The target is the acetylacetone-cleaving enzyme from Sphingomonadaceae (the chain shown may be one domain of it): MEIVPELLTTPADIGWSNLVEGIDFKLFFASKETGRWTVLLRCQPGSFFPRHRHLGAGEYYVVKGKMEYRMGVALEGTYGYEPLDVIHEHTAFPEYTELYFTNHGPVVFLDDENNVVSILDHSLLTELSNG
The binder is a nanobody of 116 residues, and its starting sequence is: EVQLVESGGGLVQAGGSLRLFCAASGFTVSSYYMAWLRQAPGKRREWVALIDPDGRIYYADSVKDRFTISRDNAKNTVSLQMNSLKPEDTAIYFCARIEKLDPALWGQGTQVTVSS

Predicted structure:
């Protein structure tokens, strides 16, 4: 069994990196061994994630603001669980939002024909946070 | 040239098994996310199985525990073992090299038909 190292991370010591237009992240944890990753997202008003599929379960907690998606509106203080193999058509942030998000695998971005546009995984997040 | 060629498709009875193969040339399969996807007539393409460069494997719920993706680095191939086949598994099956930042590259597909 691979043992994940213990971490104590001060978010103020981590810089913001850009993920997509209007959405930045701080990378708290990325595991090559498990494919797991944990970020704090910072989402500007009007930003969104386009159509995507979770290949591993996700969990989130809305630290500030709100997230609108197919389940409705997740307000500040909301915890959510996103099961395997779920497609989200559109995930929007109508106001400034900070979101704690853990994923147990990659997120695959899709076009309207379900062709893969990009994969967001632990290695891409590590790469973007270093550059 | 980069190329993906699927083979092993055919007609099989429900409950039967079939093994698909994807031969890659022009790149090393172990360096990429490699996937099997399928498309039934009149439906959107759906993913079936995916293997990442580190060997982690992901399956769609509809095939979990019935299908097994594997990779043979020596032959530069990816395969899909399909067991307990159902009529709803009938589709054209595509092998794909998944890009992180660019559109995926596809093979031409191989037909799998499952009769009742």
């Amino acid at each position: 069994m691979e043992i994940v190292p213990e971490l104590l991370t001060t978010p103020a010591d981590i810089g913001w990196s850009n993920l997509v237009e209007g959405i930045d992240f701080k990378l708290f944890f990325a595991s090559k061994e498990t494919g797991r990753w944990t970020v704090l997202l910072r989402c500007q008003p009007g930003s969104f994630f386009p159509r995507h599929r979770h290949l591993g379960a996700g969990e989130y907690y809305v630290v500030k603001g709100k997230m609108e998606y197919r389940m409705g509106v997740a307000l500040e203080g909301t915890y959510g669980y996103e099961p395997l193999d779920v497609i989200h058509e559109h995930t929007a942030f109508p106001e400034y939002t900070e979101l704690y998000f853990t994923n147990h695998g990659p997120v695959v971005f899709l076009d309207d024909e379900n062709n893969v546009v990009s994969i967001l995984d632990h290695s891409l997040l590590t790469e973007l946070s270093n550059g | 040239e980069v190329q993906l060629v699927e083979s092993g498709g055919g007609l099989v009875q429900a409950g039967g098994s079939l093994r698909l193969f994807c031969a890659a040339s022009g790149f090393t399969v172990s360096s990429y996310y490699m996937a099997w996807l399928r498309q039934a007539p009149g439906k959107r393409r759906e993913w079936v199985a995916l293997i990442d460069p580190d060997g982690r494997i992901y399956y769609a719920d509809s095939v979990k525990d019935r299908f097994t993706i594997s990779r043979d680095n020596a032959k530069n191939t990816v395969s899909l073992q399909m067991n307990s086949l159902k009529p709803e598994d009938t589709a054209i099956y595509f092998c794909a090299r998944i890009e992180k930042l660019d559109p995926a590259l596809w093979g031409q597909g191989t037909q799998v038909t499952v009769s009742s």

Residues are numbered sequentially along each chain. None of the binders described here was ever made or tested; their structures and their effects on binding are all computed.

In the starting model, the nanobody lies across several patches of the target. Its first loop places Y33 against the target's I119 and D121, with a hydrogen bond to D121. In its second loop, D54 forms a salt bridge with the target's K32, the side chain of R56 hydrogen-bonds to K32's backbone, and Y58 rests on L55 and P106. In its third loop, I98 sits on V116 and I119, while K100 pairs backbone to backbone with I119 and reaches D121 and S123. The framework helps too: W47 covers R53, L55 and D85, R45 bonds to N114 and N115, and D61 bonds through its backbone to D85. R44 touches N114 but lies near the target's R51, a like charge. Each round below tests one or two edits on the best sequence so far, called the parent sequence.

The first round made the edit R56K in the second loop. Carrying R56K, the binder was predicted to be impaired in binding relative to the parent sequence, which stayed as it was. R56 had hydrogen-bonded to the backbone of the target's K32 and lain against T34 and G35. The model could not place K56 reliably, so its new contacts are unknown. Lysine keeps the positive charge but offers fewer hydrogen-bonding groups than arginine, which may be why it fell short.

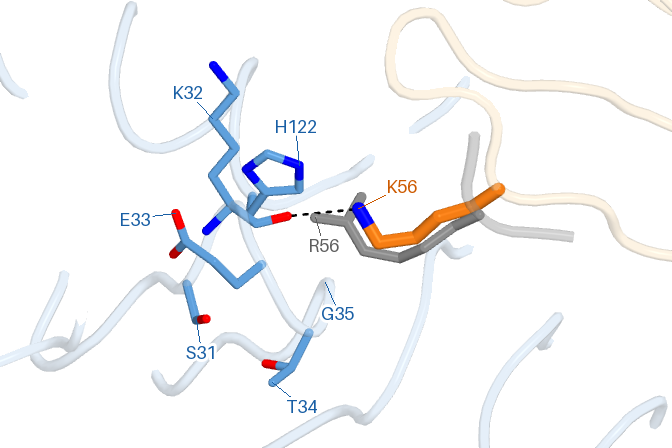
Close-up of R56K, with the old side chain gray, the new one orange and target residues, including K32, E33, T34 and G35, in blue. These views use one predicted model apiece and draw its polar contacts as dashes; the description keeps to bonds found in a majority of the models.

The next round made the edit E99K in the third loop. The E99K variant was predicted to show weaker binding than the parent sequence, so E99 was kept. This glutamate had only loose contact with the target's V117, S118 and I119, and K99 had no dependable position in the model. The edit reverses a charge, but no strong contact was there to be lost, so the contacts do not explain the result.

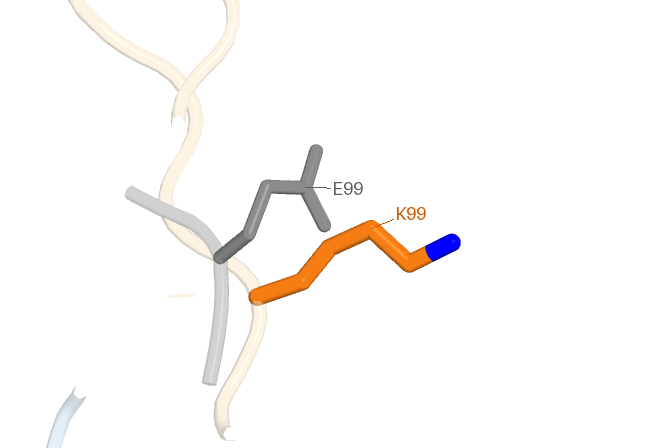
Close-up of E99K, with no target residue near enough to be drawn.

L50I followed, at the start of the second loop. In comparison to the parent sequence, the binder carrying L50I showed no real change in predicted affinity for the target, and L50 was retained. L50 had sat only loosely near the target's L55, whereas I50 pressed against it more firmly. Elsewhere, the binder's R56 lost its packing on G35. Leucine and isoleucine are both greasy and equal in size, so a near-neutral result is plausible.

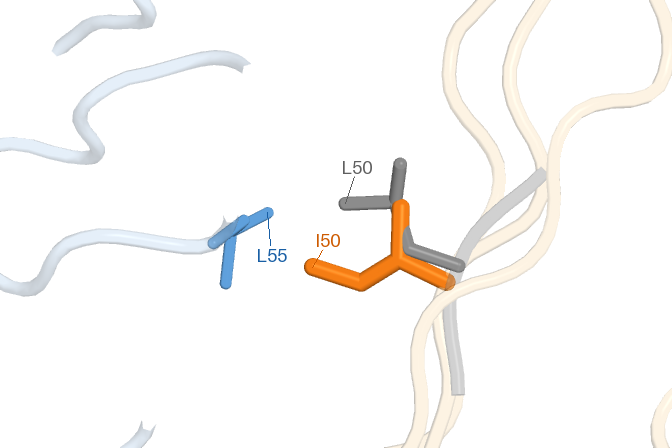
Close-up of L50I beside the target's L55.

The fourth round paired Y33F in the first loop with Y58R in the second. Binding-wise, the Y33F, Y58R variant was predicted to be impaired, and neither edit was carried forward. Y33 had packed on the target's I119 and D121 and hydrogen-bonded to D121; Y58 had covered L55 and P106. Neither replacement could be placed with confidence. Arginine gives up the aromatic ring at 58, a possible cause, but the pair was not tested apart.

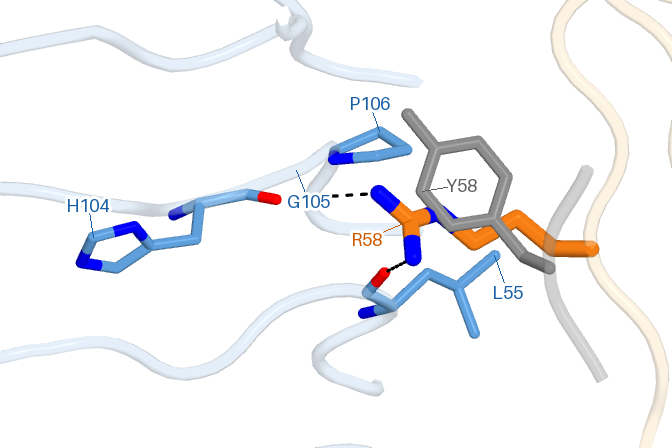
Close-up of Y58R, with the target's L55, H104, G105 and P106.

Next came Y33G together with D54E. Binding by the Y33G, D54E variant was predicted to trail that of the parent sequence, which remained in place. Glycine has no side chain to replace Y33's contacts with the target's I119 and D121. E54 keeps the negative charge that had paired with K32, but on a longer side chain. The model gave no reliable position for either residue. The missing ring at 33 may have hurt, though the round cannot separate the two edits.

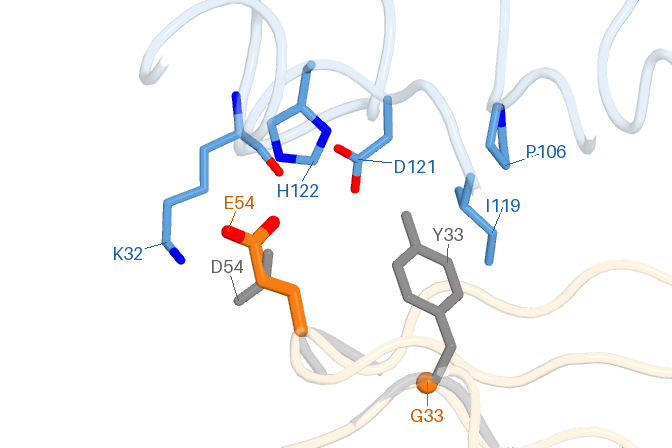
Close-up of Y33G and D54E, laid onto the earlier design's pose, with the target's K32, P106, I119, D121 and H122.

The sixth round made two edits in the third loop, K100H and D102G. Carrying K100H and D102G, the binder was predicted to be improved in binding relative to the parent sequence, and both edits were carried forward. K100 had formed a salt bridge with the target's D121 and a hydrogen bond to S123. H100 kept the backbone pairing with I119, hydrogen-bonded to both D121 and S123, and also packed on I119, D121 and L124. Position 102 stayed only loosely near V117, and the binder's D61 gained packing on D85. Histidine's ring can both pack and hydrogen-bond, which may have helped, but D102G was never tested alone.

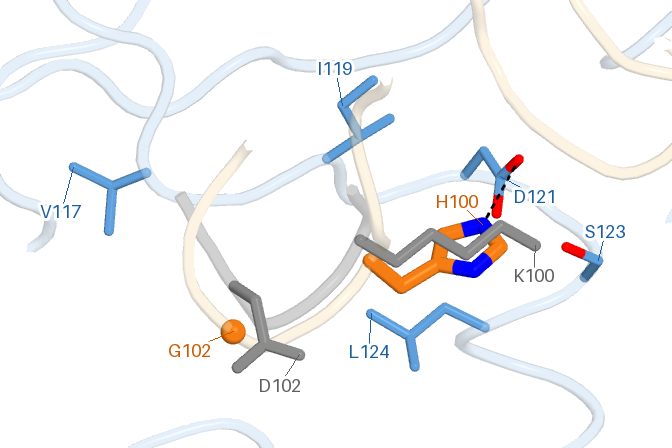
Close-up of K100H and D102G, with the target's V117, I119, D121, S123 and L124.

The same position was then changed again, by H100Y. The H100Y variant was predicted to show weaker binding than the parent sequence, so H100 stayed. Y100 kept the backbone pairing with the target's I119, the packing on I119, D121 and L124, and the hydrogen bond to D121. What disappeared was the hydrogen bond to S123. Since this was the only edit, that loss is a reasonable suspect, although tyrosine is also larger than histidine.

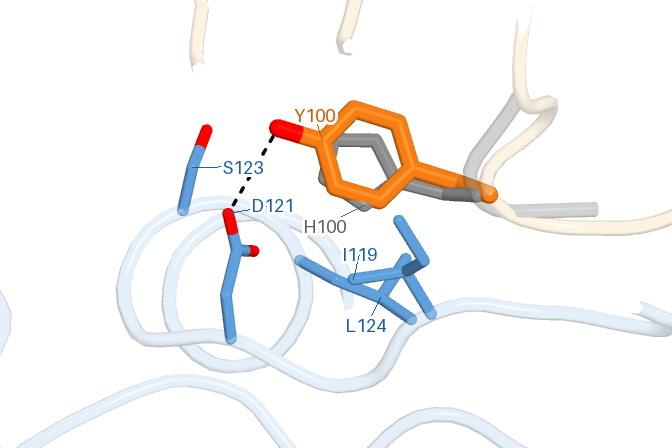
Close-up of H100Y, with the target's I119, D121, S123 and L124.

Round eight joined R56I in the second loop to L101F in the third. In comparison to the parent sequence, the binder carrying R56I and L101F showed a predicted gain in affinity for the target, and it became the new parent. R56 had hydrogen-bonded to the backbone of the target's K32 and E33; I56 instead packed on K32, E33 and T34. L101 had no steady contact, while F101 packed on L124. Around them, the binder's D54 exchanged its salt bridge with K32 for a hydrogen bond to H122, and Y58 moved from L55 to G105. D52 came near D121, a like charge, while D61 was no longer so close to D85. Extra nonpolar contact may explain the gain, but the two edits share it.

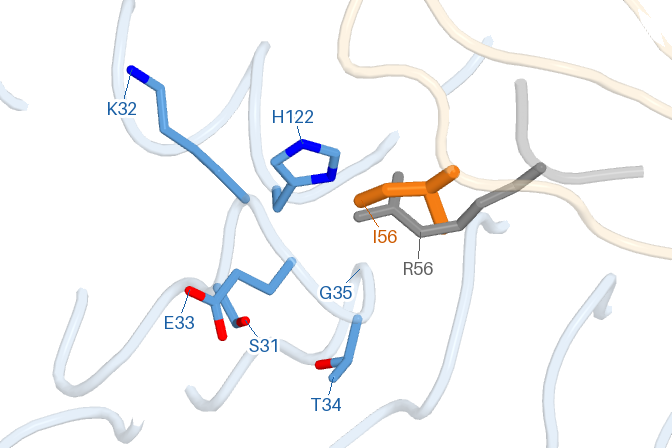
Close-up of R56I, with the target's K32, E33, T34, G35 and H122.

The ninth round tried Y33Q with Y58R. Binding-wise, the Y33Q, Y58R variant was predicted to be impaired, and both tyrosines were kept. Q33 still touched the target's I119 and hydrogen-bonded to D121. R58 held on to G105 and P106, and its side chain gained hydrogen bonds to the backbone of T34 and H104. The binder's H100 also gained a hydrogen bond to S123 in place of packing there. Counting contacts would therefore not have foretold this result. One feature the two edits share is the loss of an aromatic ring, which may matter more than the polar contacts gained.

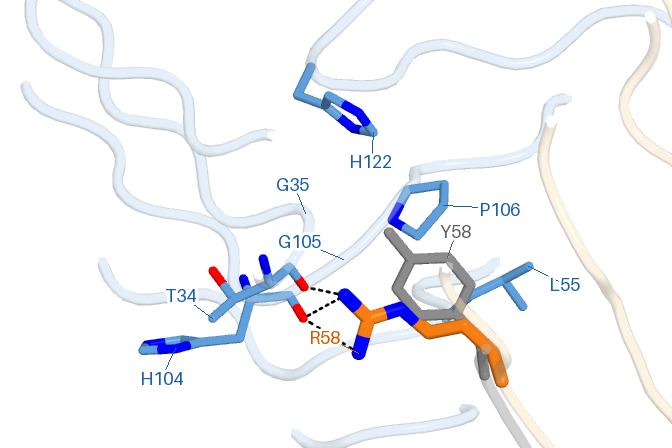
Close-up of Y58R, with the target's T34, L55, H104, G105 and P106.

Two arginines came next, I56R and H100R. Binding by the I56R, H100R variant was predicted to trail that of the parent sequence, which was left unchanged. R56 hydrogen-bonded to the backbone of the target's E33 and T34 and packed on T34 and G35, but gave up I56's packing on K32 and E33. R100 found a salt bridge with E127 and a hydrogen bond to S123, yet lost the bond to D121 and the packing on I119. The binder's D54 returned to its salt bridge with K32. The new polar contacts apparently did not repay the lost packing, though the round does not show which edit cost more.

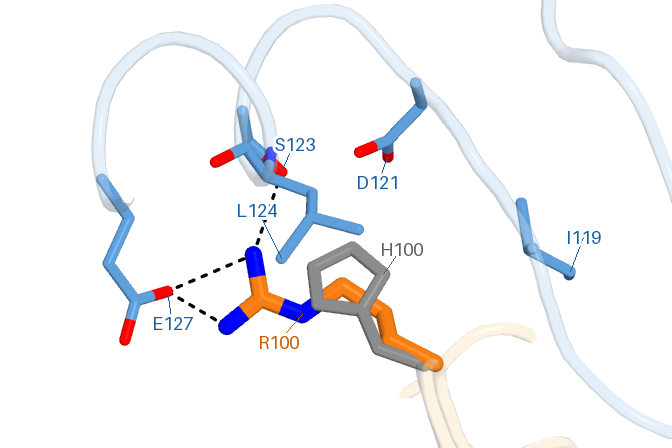
Close-up of H100R, with the target's I119, D121, S123, L124 and E127.

The following round combined D54Y and F101P. Carrying D54Y and F101P, the binder was predicted to be impaired in binding relative to the parent sequence, so D54 and F101 remained. Y54 packed on the target's K32 and H122 but lost D54's hydrogen bond to H122. P101 no longer reached L124 and lay only loosely near V117 and S118. Next to it, the binder's H100 lost both its backbone pairing with I119 and its hydrogen bond to D121. Proline is rigid and may have disturbed the loop, but the contribution of D54Y cannot be ruled out.

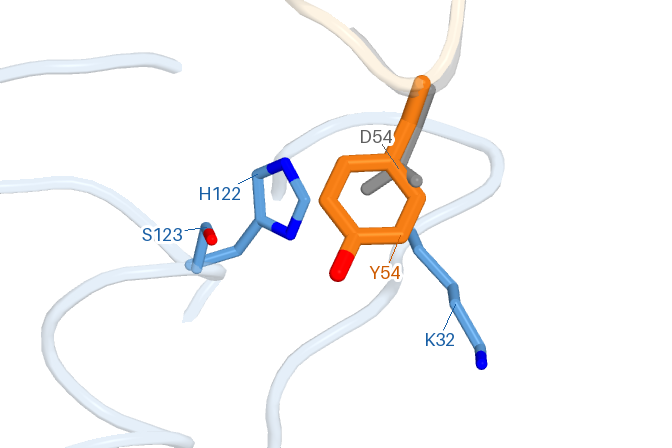
Close-up of D54Y, with the target's K32, H122 and S123.

Then came Y33R and Y58L. The Y33R, Y58L variant was predicted to show far weaker binding than the parent sequence, and it was set aside. Y33 had packed on the target's I119 and D121 and hydrogen-bonded to D121, and Y58 had packed on G105 and P106. No trustworthy arrangement was found for either new residue. An arginine near D121 has a favorable charge on paper, so charge alone does not account for the drop. Both edits remove an aromatic ring, which is a possible cause.

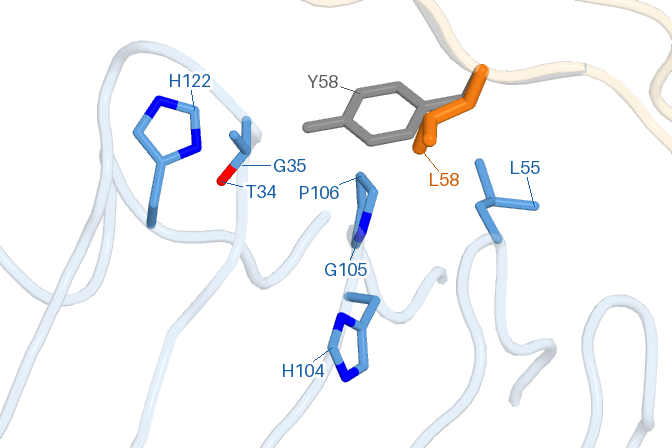
Close-up of Y58L, laid onto the earlier design's pose, with the target's L55, H104, G105 and P106.

Round thirteen paired I56L with Y58E, both in the second loop. In comparison to the parent sequence, the binder carrying I56L and Y58E showed a large predicted loss of affinity for the target, and neither was kept. I56 had packed on the target's K32, E33 and T34, and Y58 on G105 and P106; the model could place neither replacement firmly. Leucine is a close relative of isoleucine, whereas glutamate swaps a ring for a negative charge. That makes Y58E the more drastic change chemically, but its share of the loss was not isolated.

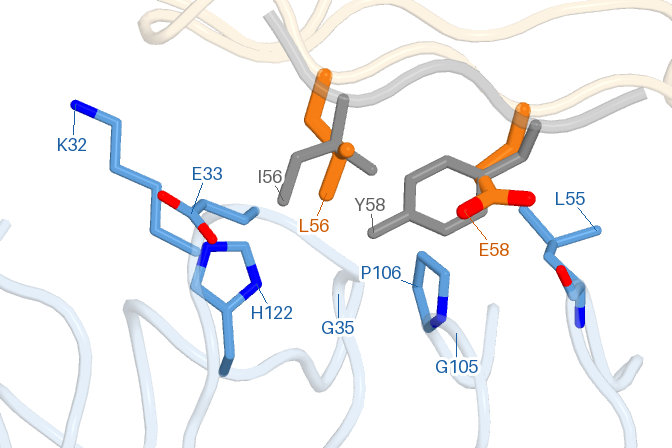
Close-up of I56L and Y58E, with the target's K32, E33, L55, G105 and P106.

L50F and D54V were tried next. Binding-wise, the L50F, D54V variant was predicted to be impaired, and the parent sequence held. F50 packed firmly on the target's L55, where L50 had made only loose contact. V54, however, gave up D54's packing on K32 and its hydrogen bond to H122. The binder's H100 gained packing on D121 and a hydrogen bond to S123, which evidently did not compensate. Valine's side chain can neither hydrogen-bond nor carry a charge, so the loss at K32 and H122 may be to blame, with L50F's effect unresolved.

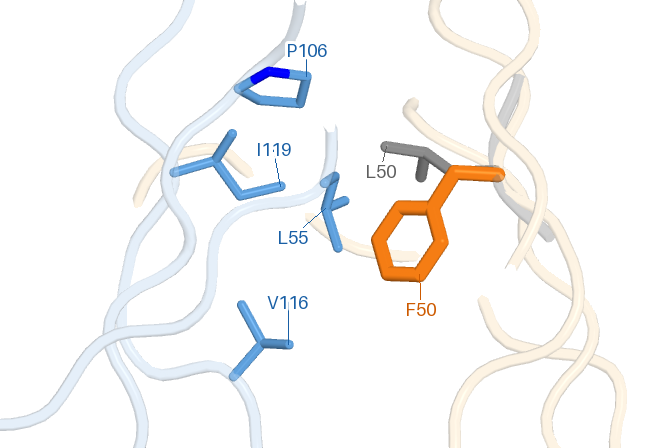
Close-up of L50F, with the target's L55, P106, V116 and I119.

The next pair was Y33R and L50P. Binding by the Y33R, L50P variant was predicted to trail that of the parent sequence by a wide margin, and both edits were dropped. Y33's ring contacts with the target's I119 and D121 were at stake, along with L50's loose approach to L55 and P106. Neither new residue had a dependable position. Proline restricts the backbone, and arginine has no aromatic ring; either could have contributed.

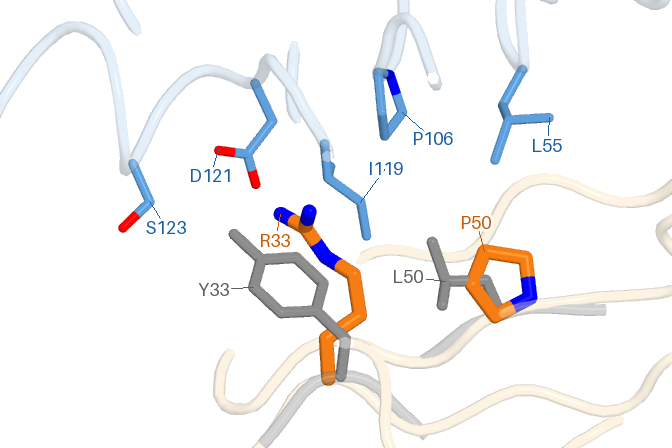
Close-up of Y33R and L50P, laid onto the earlier design's pose, with the target's L55, P106, I119, D121 and S123.

D54R and I56R then put two arginines into the second loop. Carrying D54R and I56R, the binder was predicted to be severely impaired in binding relative to the parent sequence, which was retained. D54 had packed on the target's K32 and hydrogen-bonded to H122, while I56 had packed on K32, E33 and T34. The model offered no convincing placement for either arginine. Two positive charges added near the positive K32 would be expected to repel it, which may explain the size of the drop.

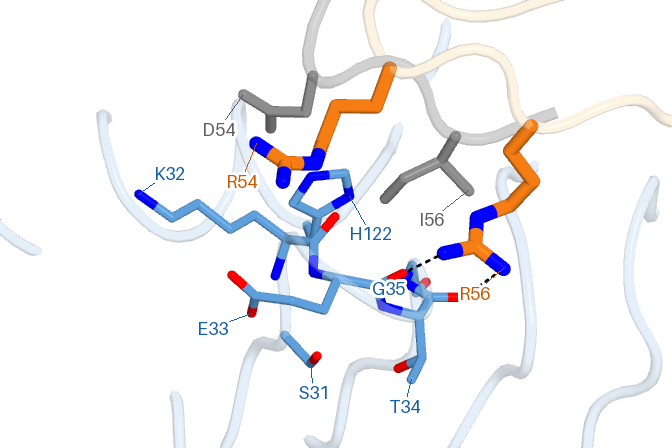
Close-up of D54R and I56R, with the target's K32, E33, T34, G35 and H122.

The following round made the single edit Y33F. The Y33F variant was predicted to show stronger binding than the parent sequence, and F33 was carried forward. F33 gave up the hydrogen bond to the target's D121 but kept the packing on I119 and D121. The binder's H100 gained a hydrogen bond to S123 while losing its packing on I119 and S123. The ring seems to matter more here than the hydroxyl, which may have been costly to bury.

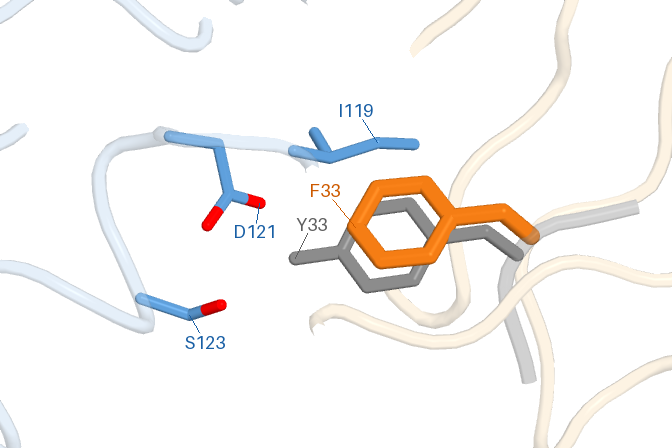
Close-up of Y33F, with the target's I119, D121 and S123.

Another second-loop pair followed, L50N and I56Y. In comparison to the parent sequence, the binder carrying L50N and I56Y showed a large predicted loss of affinity for the target, and neither edit was adopted. L50 had sat loosely near the target's L55 and I119, and I56 had packed on K32, E33, T34 and H122. Neither new side chain could be positioned reliably. Asparagine is polar where leucine was greasy, and tyrosine is much bulkier than isoleucine; either mismatch could be responsible.

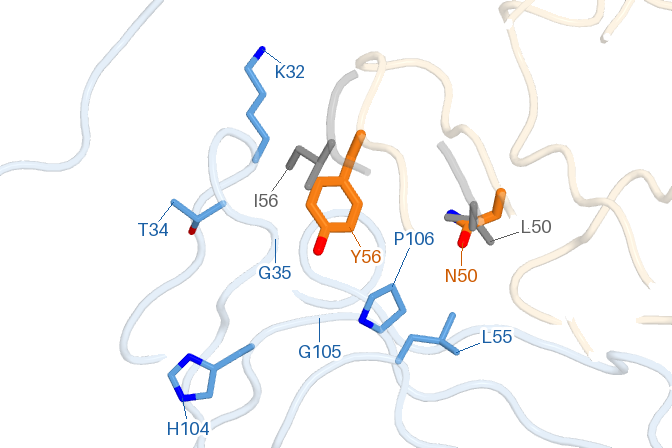
Close-up of L50N and I56Y, with the target's K32, T34, L55, G105 and P106.

The best design overall is therefore the one that emerged from the Y33F round. It carries Y33F, R56I, K100H, L101F and D102G, and it is predicted to bind far better than the starting sequence, through an interface modelled with moderate confidence: EVQLVESGGGLVQAGGSLRLFCAASGFTVSSYFMAWLRQAPGKRREWVALIDPDGIIYYADSVKDRFTISRDNAKNTVSLQMNSLKPEDTAIYFCARIEHFGPALWGQGTQVTVSS

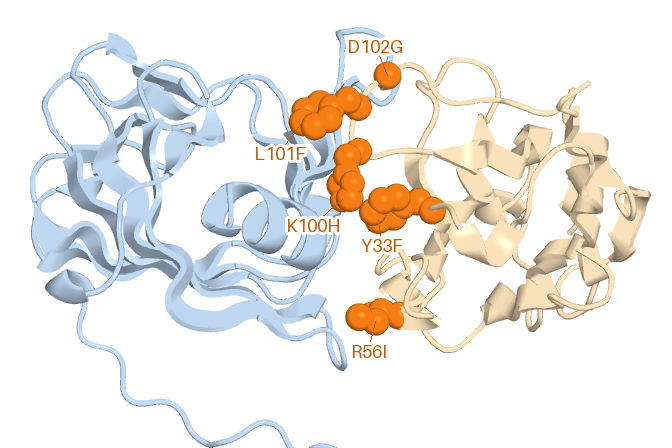
The whole final complex, with the target pale blue, the binder pale orange and the side chains that differ from the start shown as orange spheres.

Taken together, the predictions favor a binder that meets this target with aromatic and greasy side chains, plus a few well-placed polar groups. Position 33 wants a ring against the target's I119 and D121. Phenylalanine did better than tyrosine when tested alone, and glycine, glutamine and arginine appeared only in losing pairs. Position 58 is best left as tyrosine, over G105 and P106; arginine, leucine and glutamate all came with losses, though always beside another edit.

At position 56, isoleucine suits the patch formed by K32, E33, T34 and H122, although its gain was shared with L101F. Lysine, tried there alone in place of the original arginine, was worse, and leucine, tyrosine and a return to arginine failed in company. Position 54 favors aspartate, near K32 and H122: glutamate, tyrosine, valine and arginine all lost, again only in pairs. Position 50 tolerates isoleucine in place of leucine, while phenylalanine, proline and asparagine belonged to losing combinations.

In the third loop, position 100 favors histidine, which pairs with I119 through its backbone and can reach D121 and S123. Tyrosine was worse on its own, and arginine was worse alongside I56R. Phenylalanine at 101 adds contact with S118 and L124, and glutamate at 99 is better not turned into lysine. I98, on V116 and I119, and the framework residues W47, R45 and D61 support the interface but were never varied, so their importance remains untested. The main things to avoid are extra positive charge facing K32, the loss of the rings at 33 and 58, and, more tentatively, proline at 50 or 101.